# Editing a nanobody against a cytochrome b5-like protein

The target was a cytochrome b5-like protein from a protostome, possibly a single domain of a larger chain. The site combined its extended N-terminal segment, a helical stretch near the C-terminus and adjoining strand residues.

Target sequence: MPLNEVKVPMKEYSREEVKKHCNQQDCWIIIDRQVYDVTQYLAEHPGGVDVILEYGGRDATAAFLQKGHSADAEEILSSYLIGSLRT

Starting nanobody: QVQLVESGGGLVQAGGSLRLSCAASGRTLSNYHMGWFRQAPGKEREFVAAILAIGNTTYYADSVKGRFTISRDNAKNTVYLQMNSLKPEDTAVYYCAAIRFRPSYGGSGYADYWGQGTQVTVSS

The predicted pose of the binder on its target:
């Protein structure tokens, strides 16, 4: 177990709540049970908006895994975390 | 190379207040989630408070909710913990951490940097 792993109690969201955030001006996605608000990312990267917006309000875990992760992609994604899915 | 340096700890009477600071050097931490953790002698390190990089959303342990406030000042590259209504059970070494969440770690938080800690002692 890594010495640097920490537990942070975060706000939990239902899939129903996440689903409401499905447009370019208010876009959340789910990856590996974590909820990300990527609205600012879409505003700053208009060339890639359609691909990400397709998963707005939805679970993008399979798509994320299928593409393979780079360390850069994971670092960018970390900045947009807002919480986790409710068990 | 990044260093986190906590300050503001000390001895205070129960009911008193302290403000802890965590100054970062070496690089800007605006894209990190920042957290405070504490460890009393003979106990496991425990979560106190966190402030997310996006939206500045804050989270608190139940034991400190309503008494402690975490905040950040990105211009000063500094995170604060305002501790009010202190109790003897708040006595601990308080550590600041810069945290990332990575899908490859199963969504767990991972502290890339830790401070060396600052002692807070609350007397009755």
């Amino acid at each position: 177990m890594p010495l640097n792993e920490v537990k942070v109690p975060m706000k939990e969201y239902s899939r129903e709540e996440v689903k409401k955030h499905c447009n370019q001006q208010d876009c959340w996605i789910i990856i590996d049970r974590q909820v990300y608000d990527v609205t600012q990312y879409l505003a700053e990267h208009p060339g890639g908006v359609d691909v990400i917006l397709e998963y707005g309000g939805r679970d993008a875990t399979a798509a994320f895994l299928q593409k393979g992760h780079s360390a850069d992609a994971e670092e960018i994604l970390s900045s947009y975390l807002i919480g986790s899915l409710r068990t | 190379q990044v260093q986190l340096v906590e300050s503001g700890g000390g001895l205070v009477q129960a009911g008193g207040s302290l403000r802890l600071s965590c100054a970062a050097s070496g690089r800007t931490l605006s894209n990190y989630h920042m957290g405070w953790f504490r460890q009393a002698p003979g106990k496991e390190r425990e979560f106190v408070a966190a402030i997310l990089a996006i939206g500045n959303t804050t989270y608190y342990a139940d034991s400190v909710k309503g008494r402690f406030t975490i905040s950040r000042d990105n211009a000063k590259n500094t995170v604060y913990l305002q501790m009010n209504s202190l109790k003897p059970e708040d006595t601990a070494v308080y550590y600041c951490a810069a945290i990332r969440f990575r899908p490859s770690y199963g969504g767990s938080g991972y502290a890339d940097y830790w401070g060396q800690g600052t002692q807070v002692t609350v007397s009755s």

Numbering runs sequentially along each chain, without an antibody scheme. All structures and outcomes here were computed from models of the interface, and none was measured. Each round began from the best design so far, and edits were carried forward only where stated.

## Round 1: P103T

The binder's Pro103, in CDR3, lay against target Ile31, Phe64, Glu74 and Leu77. The P103T mutation was predicted to spare affinity for the target. Threonine traded those contacts for one with target Tyr36, suggesting that the proline ring was dispensable.

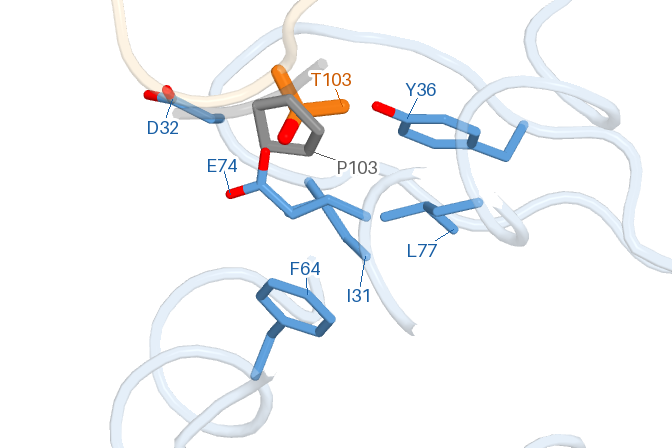
P103T near target Ile31, Tyr36 and Phe64, with the old side chain gray, the new one orange and target residues blue. The close-ups each come from a single predicted structure, whose polar contacts are dashed; the discussion ignores those that don't recur across predictions.

## Round 2: R102H and Y110R

In CDR3, Arg102 formed a salt bridge with target Glu75, and Tyr110 rested on target Asn4. The R102H/Y110R variant showed poorer predicted binding. It could not be placed reliably on the target, so no contacts explained the loss, and either edit could have caused it.

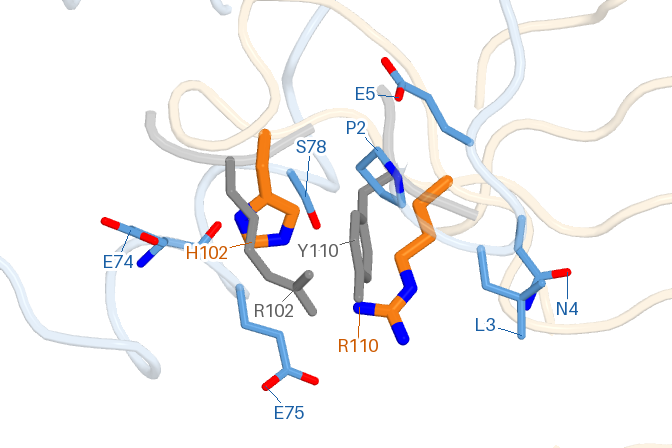
R102H and Y110R with target Asn4, Glu5 and Glu75.

## Round 3: F101Y

Phe101 in CDR3 sat among target Val8, Met10 and Leu81, its backbone hydrogen-bonded to Ser78. F101Y was a probable wash in the model. Tyrosine kept all but the Val8 contact; elsewhere, binder Ala53 met target Ser79 and binder Arg102 lost its salt bridge. A similar aromatic ring apparently covered this hydrophobic patch well enough.

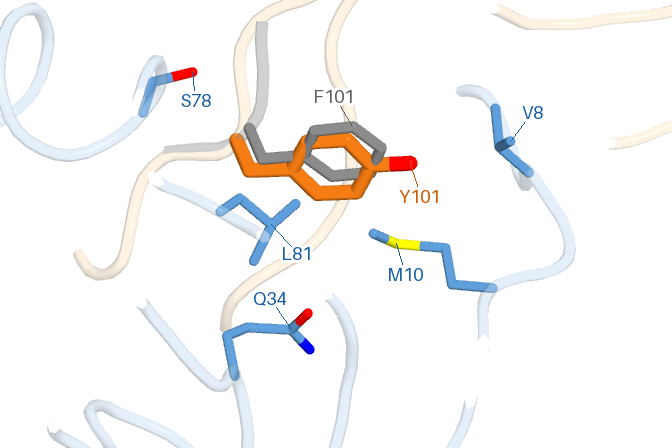
F101Y with target Val8, Met10, Ser78 and Leu81.

## Round 4: F101I and A111Y

F101I put a branched side chain over the same patch, while A111Y enlarged a CDR3 residue whose backbone bonded to target Asn4. When both were introduced, the modelled complex was weaker. No dependable pose emerged. Lost aromatic packing and crowding near the target's N-terminus were both plausible causes.

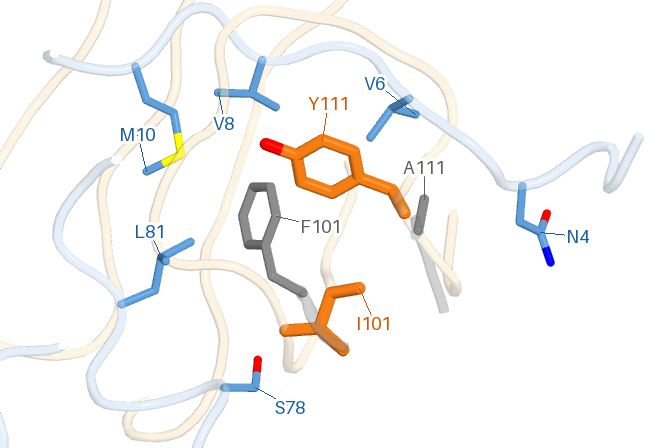
F101I and A111Y laid onto the earlier design's pose, with target Asn4, Val6, Met10 and Leu81.

## Round 5: F101M and G109A

F101M replaced the ring with a flexible chain, and G109A added a methyl where CDR3 paired backbone to backbone with target Val6. Together they compromised predicted affinity, leaving the binding geometry uncertain. Glycine permits close approaches and unusual backbone angles, which may have mattered, but its loss could not be separated from the ring's.

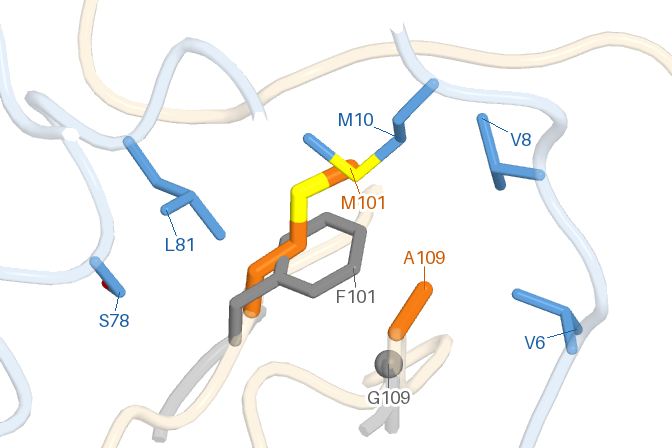
F101M and G109A with target Val6, Val8, Met10 and Leu81.

## Round 6: G107Y and G109D

The binder's Gly107 only grazed target Asp32 and Gln34, whereas Gly109 held the backbone bond to target Val6. The G107Y/G109D variant showed poorer computed binding and had no trustworthy pose. Side chains at either position might have strained this glycine-rich stretch of CDR3.

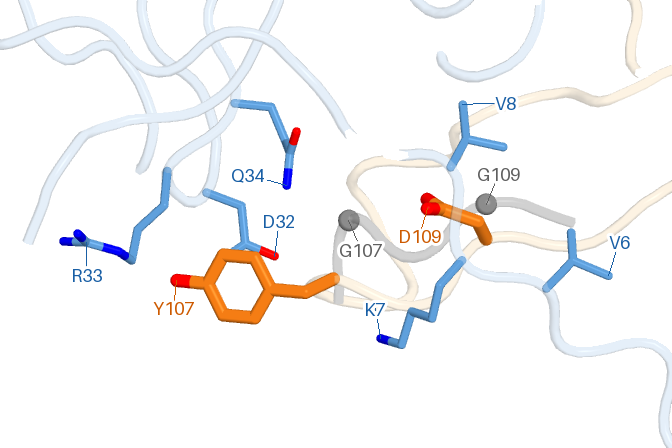
G107Y and G109D with target Val6, Asp32 and Gln34.

## Round 7: A111M

This time the binder's Ala111, backbone partner of target Asn4, was changed alone. A111M came out as a probable impairment of modelled binding. The variant's placement was unresolved, but since methionine offers the same backbone groups, I would suspect too little room for its side chain.

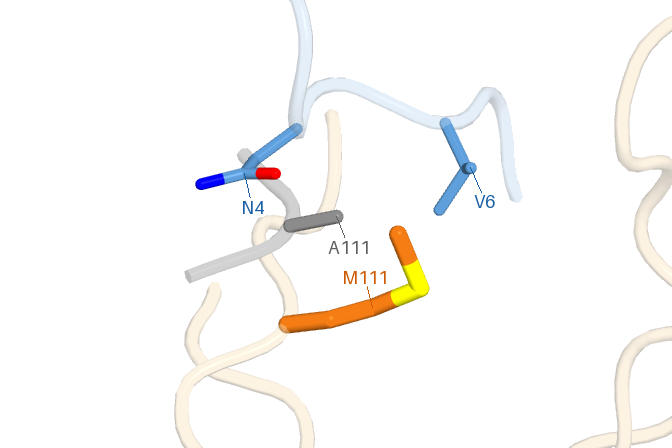
A111M with target Asn4 and Val6.

## Round 8: H33N and S108L

His33 in CDR1 bonded to the backbone of target Ser78 and leaned on Ser79, while Ser108 in CDR3 hydrogen-bonded to target Glu5. With H33N and S108L introduced, the predicted complex was about as tight as before.

Asparagine kept the backbone bond and also reached the Ser78 side chain, while leucine merely brushed target Glu5, Val6 and Gln34. The binder's Arg102 salt bridge and its Ser104 bond to target Glu74 disappeared. Either these changes were minor or they offset one another.

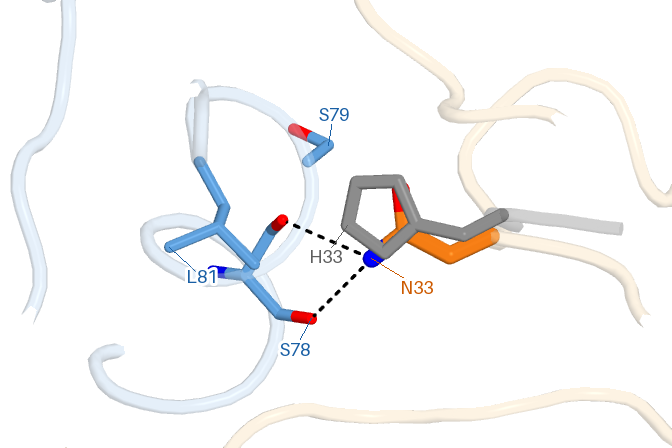
H33N with target Ser78, Ser79 and Leu81.

## Round 9: Y59E and G109V

Tyr59 in CDR2 lay along target Pro9, Met10 and Lys11, bonding to the backbones of Lys11 and Ile82. Y59E was paired with G109V, at the backbone link to target Val6. The mutations were predicted to compromise affinity, and no reliable arrangement was found. A carboxylate beside nonpolar residues could be costly, but every variant that replaced Gly109 had fared worse, always alongside another edit.

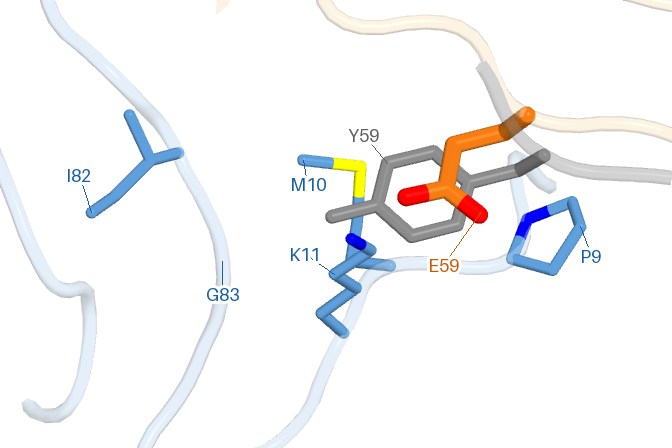
Y59E with target Pro9, Met10, Lys11 and Ile82.

## Round 10: G106R

Gly106 in CDR3 made only glancing contact with target Asp32. The G106R variant showed essentially unchanged predicted binding. The arginine found no lasting partner, probably remaining in solvent, and the binder's Arg102 salt bridge again vanished without evident cost.

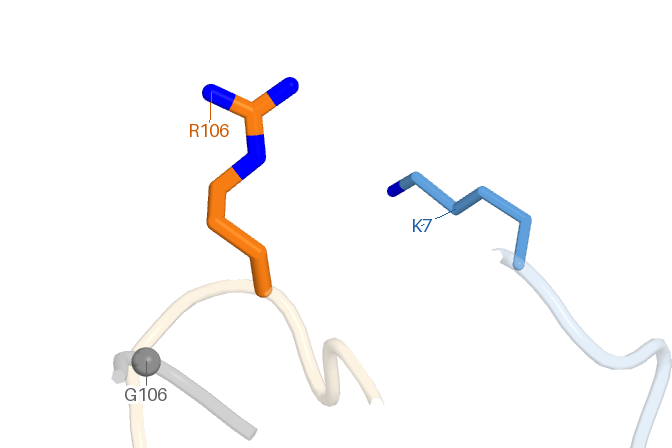
G106R near target Lys7, with the old binder laid onto the new pose.

## Round 11: S108Q

The binder's Ser108 both touched and hydrogen-bonded to target Glu5. For computed binding, S108Q was a probable wash. Glutamine stayed against Glu5 without the hydrogen bond, and binder Arg102 lost its salt bridge. Together with the earlier leucine, this suggested that the serine hydroxyl contributed little.

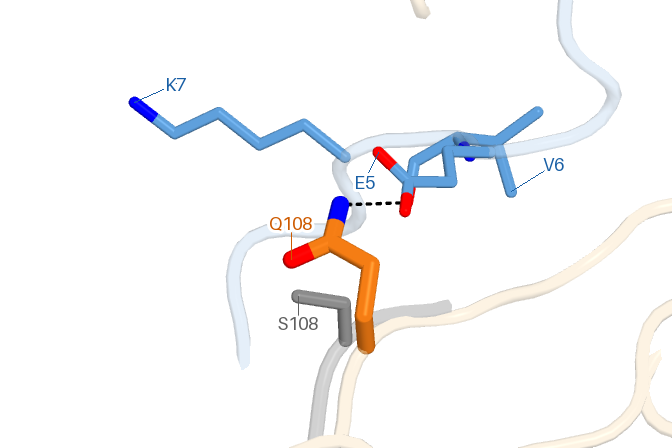
S108Q with target Glu5, Val6 and Lys7.

## Round 12: G106K and A111G

G106K placed a charge on CDR3 near target Asp32, and A111G removed the methyl from the residue bonded to target Asn4. When both were introduced, the predicted complex was weaker, with no well-defined pose. Since position 106 had tolerated arginine, I would lean toward A111G, which may have loosened the backbone, although it was not tested alone.

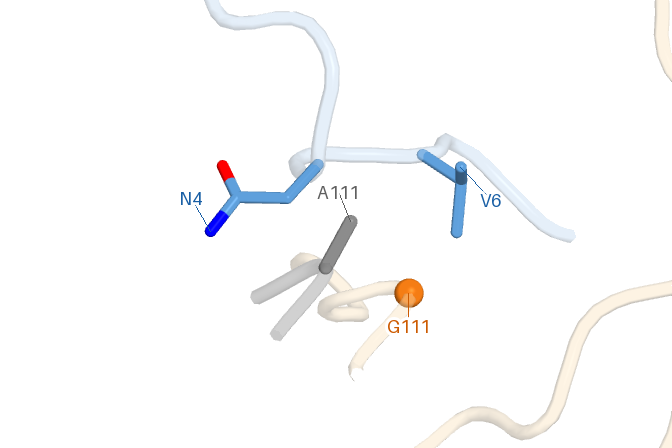
A111G with target Asn4 and Val6.

## Round 13: R100V

Arg100 in CDR3 formed a salt bridge with target Glu75, bonded to its backbone, and lay against both it and Ser78. The R100V mutation greatly boosted predicted affinity, and this variant became the best design so far.

Valine kept only the packing against Glu75, but CDR1 now engaged that residue: Arg27 made a salt bridge, and Tyr32 added a hydrogen bond and packing. The long arginine had probably occupied space that CDR1 could use better. A β-branched valine may also have steadied the base of CDR3.

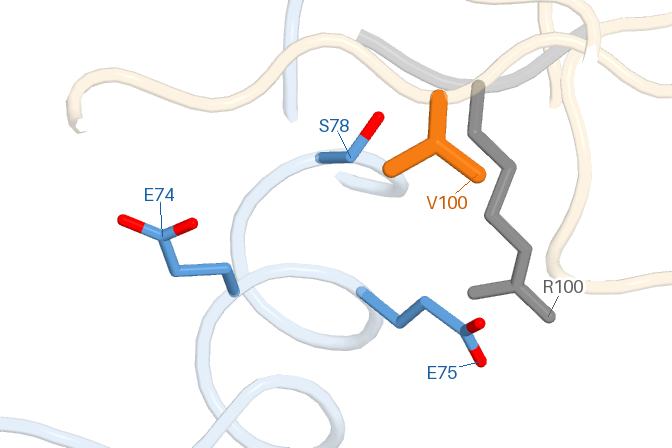
R100V with target Glu74, Glu75 and Ser78.

## Round 14: Y32K and L52T

With Val100 in place, binder Tyr32 held target Glu75, and Leu52 in CDR2 covered target Met10 and Ile82. The Y32K/L52T variant showed far poorer predicted binding and could not be positioned with confidence. Lysine's favorable charge may have been a poor substitute for the ring, or threonine too small and polar for the hydrophobic surface.

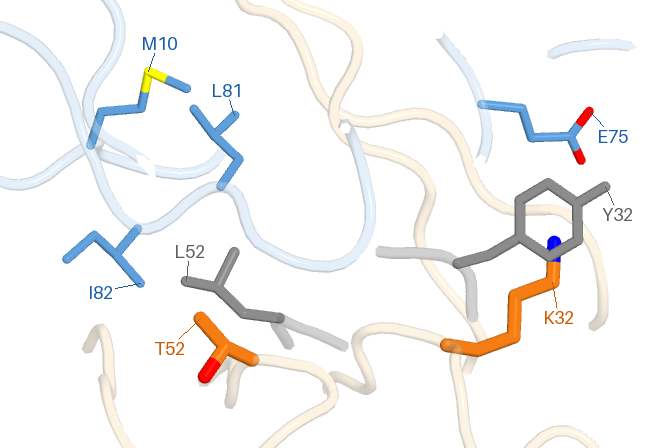
Y32K and L52T with target Met10, Glu75 and Ile82.

## Round 15: Y32A and S104T

Y32A removed the binder's ring from target Glu75. S104T added a methyl to a CDR3 serine that bonded to target Glu74 through both backbone and side chain. The pair was a probable impairment in the model.

Alanine made no persistent contact, and threonine scarcely reached Glu74. Binder Arg102 and Pro103 also lost their packing on that glutamate, as did binder His33 on target Ser78. The hold on the helix seemed to have loosened broadly, through either edit or both.

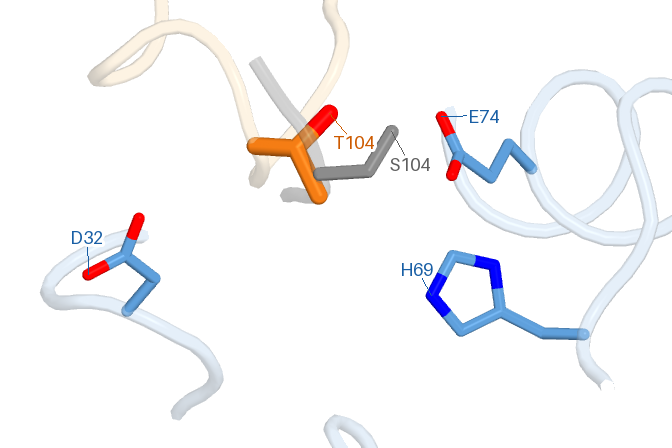
S104T with target Asp32, His69 and Glu74.

## Round 16: I99N

Ile99 in CDR3 packed against target Val6, as did the binder's framework residues Phe37 and Trp114. When I99N was introduced, the computed complex was far weaker. There was no credible pose to inspect, but an amide in this hydrophobic cluster would probably shed water without finding replacement hydrogen bonds.

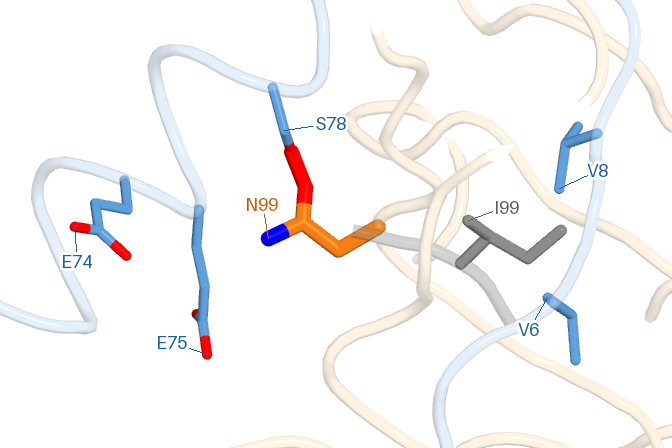
I99N with target Val6 and Val8.

## Round 17: Y59I and P103I

Binder Tyr59 lay along target Pro9 to Lys11 and bonded to the Lys11 backbone, while binder Pro103 touched target Ile31, Phe64, Glu74 and Leu77. Together, Y59I and P103I boosted predicted affinity, and both joined R100V in the best design so far.

Ile59 kept Pro9 and Met10 but released Lys11. Ile103 met target Ile31, Asp32 and Phe64, with a backbone bond to Glu74. Elsewhere, binder His33 and Arg102 lost packing on target Ser78 and Glu74 respectively, and binder Gly107 lost its backbone bond to Asp32. A better hydrophobic fit may have outweighed these losses, though neither edit could be credited alone.

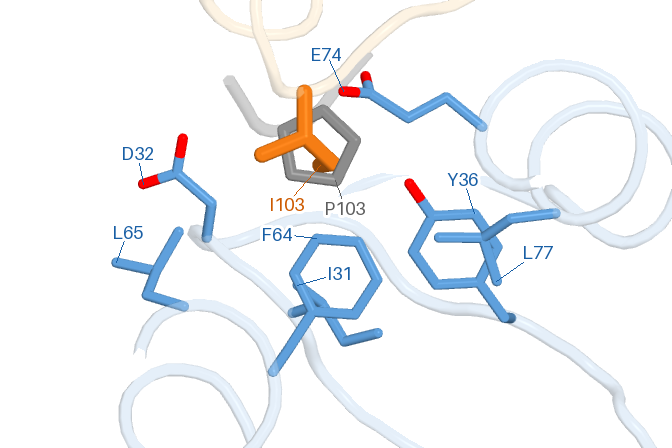
P103I with target Ile31, Asp32, Phe64 and Glu74.

## Round 18: F101V

The binder's Phe101 still spanned target Val8, Met10 and Leu81. The F101V variant showed far poorer modelled binding. Valine retained Leu81 and the backbone bond to target Ser78 but no longer reached Val8 or Met10, and binder His33 lost contact with Leu81.

The ring probably served to bridge the target's N-terminal segment and its C-terminal region. That would fit the tolerance of tyrosine and the losses in the paired variants carrying isoleucine or methionine.

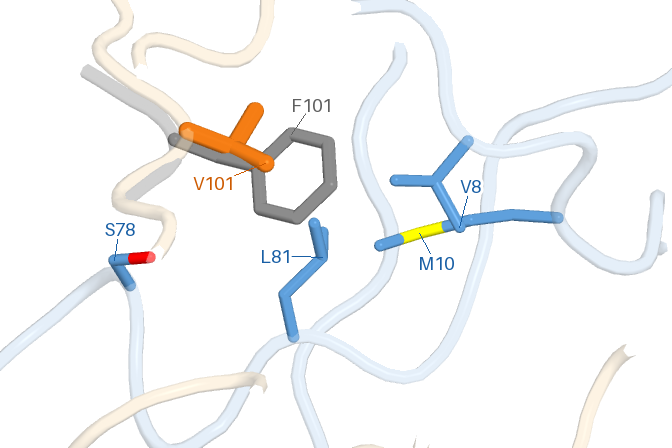
F101V with target Val8, Met10, Ser78 and Leu81.

## The final design

The best design overall carried Y59I, R100V and P103I. It was predicted to bind far better than the starting nanobody, although its interface was modelled with only moderate confidence.

Final sequence: QVQLVESGGGLVQAGGSLRLSCAASGRTLSNYHMGWFRQAPGKEREFVAAILAIGNTTIYADSVKGRFTISRDNAKNTVYLQMNSLKPEDTAVYYCAAIVFRISYGGSGYADYWGQGTQVTVSS

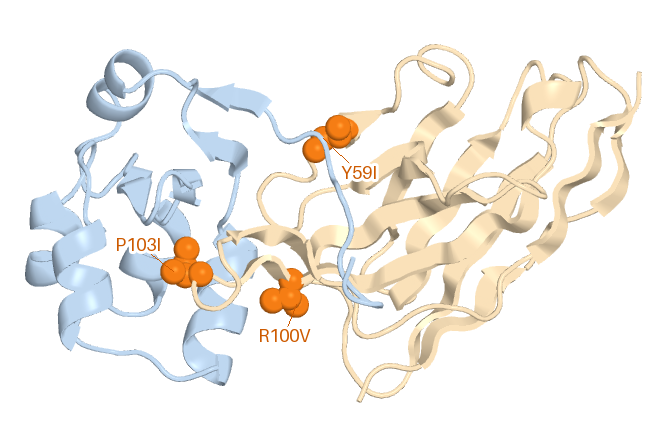
The final complex, with the target pale blue, the binder pale orange and the side chains changed by Y59I, R100V and P103I as orange spheres.

## What this target wants from a binder

The predictions favored hydrophobic cover for the target's N-terminal segment: an aromatic ring at binder position 101 across Val8, Met10 and Leu81, and a nonpolar residue at 99 against Val6. Valine at the former or asparagine at the latter was very costly. Isoleucines at 59 and 103 were favored as a pair.

At the target's acidic helix, the models preferred a compact valine at binder position 100, with Arg27 and Tyr32 engaging target Glu75. Binder Tyr32, Leu52 and Ser104 looked worth keeping, on the evidence of paired edits only.

Where CDR3 ran along the backbone of target Asn4 to Val6, the predictions favored retaining Ala111 and, less certainly, Gly109, and avoiding bulk at either. Binder positions 106 and 108 accepted larger side chains without benefit, and the Arg102 salt bridge appeared expendable. Overall, close fit seemed to count for more than added charge.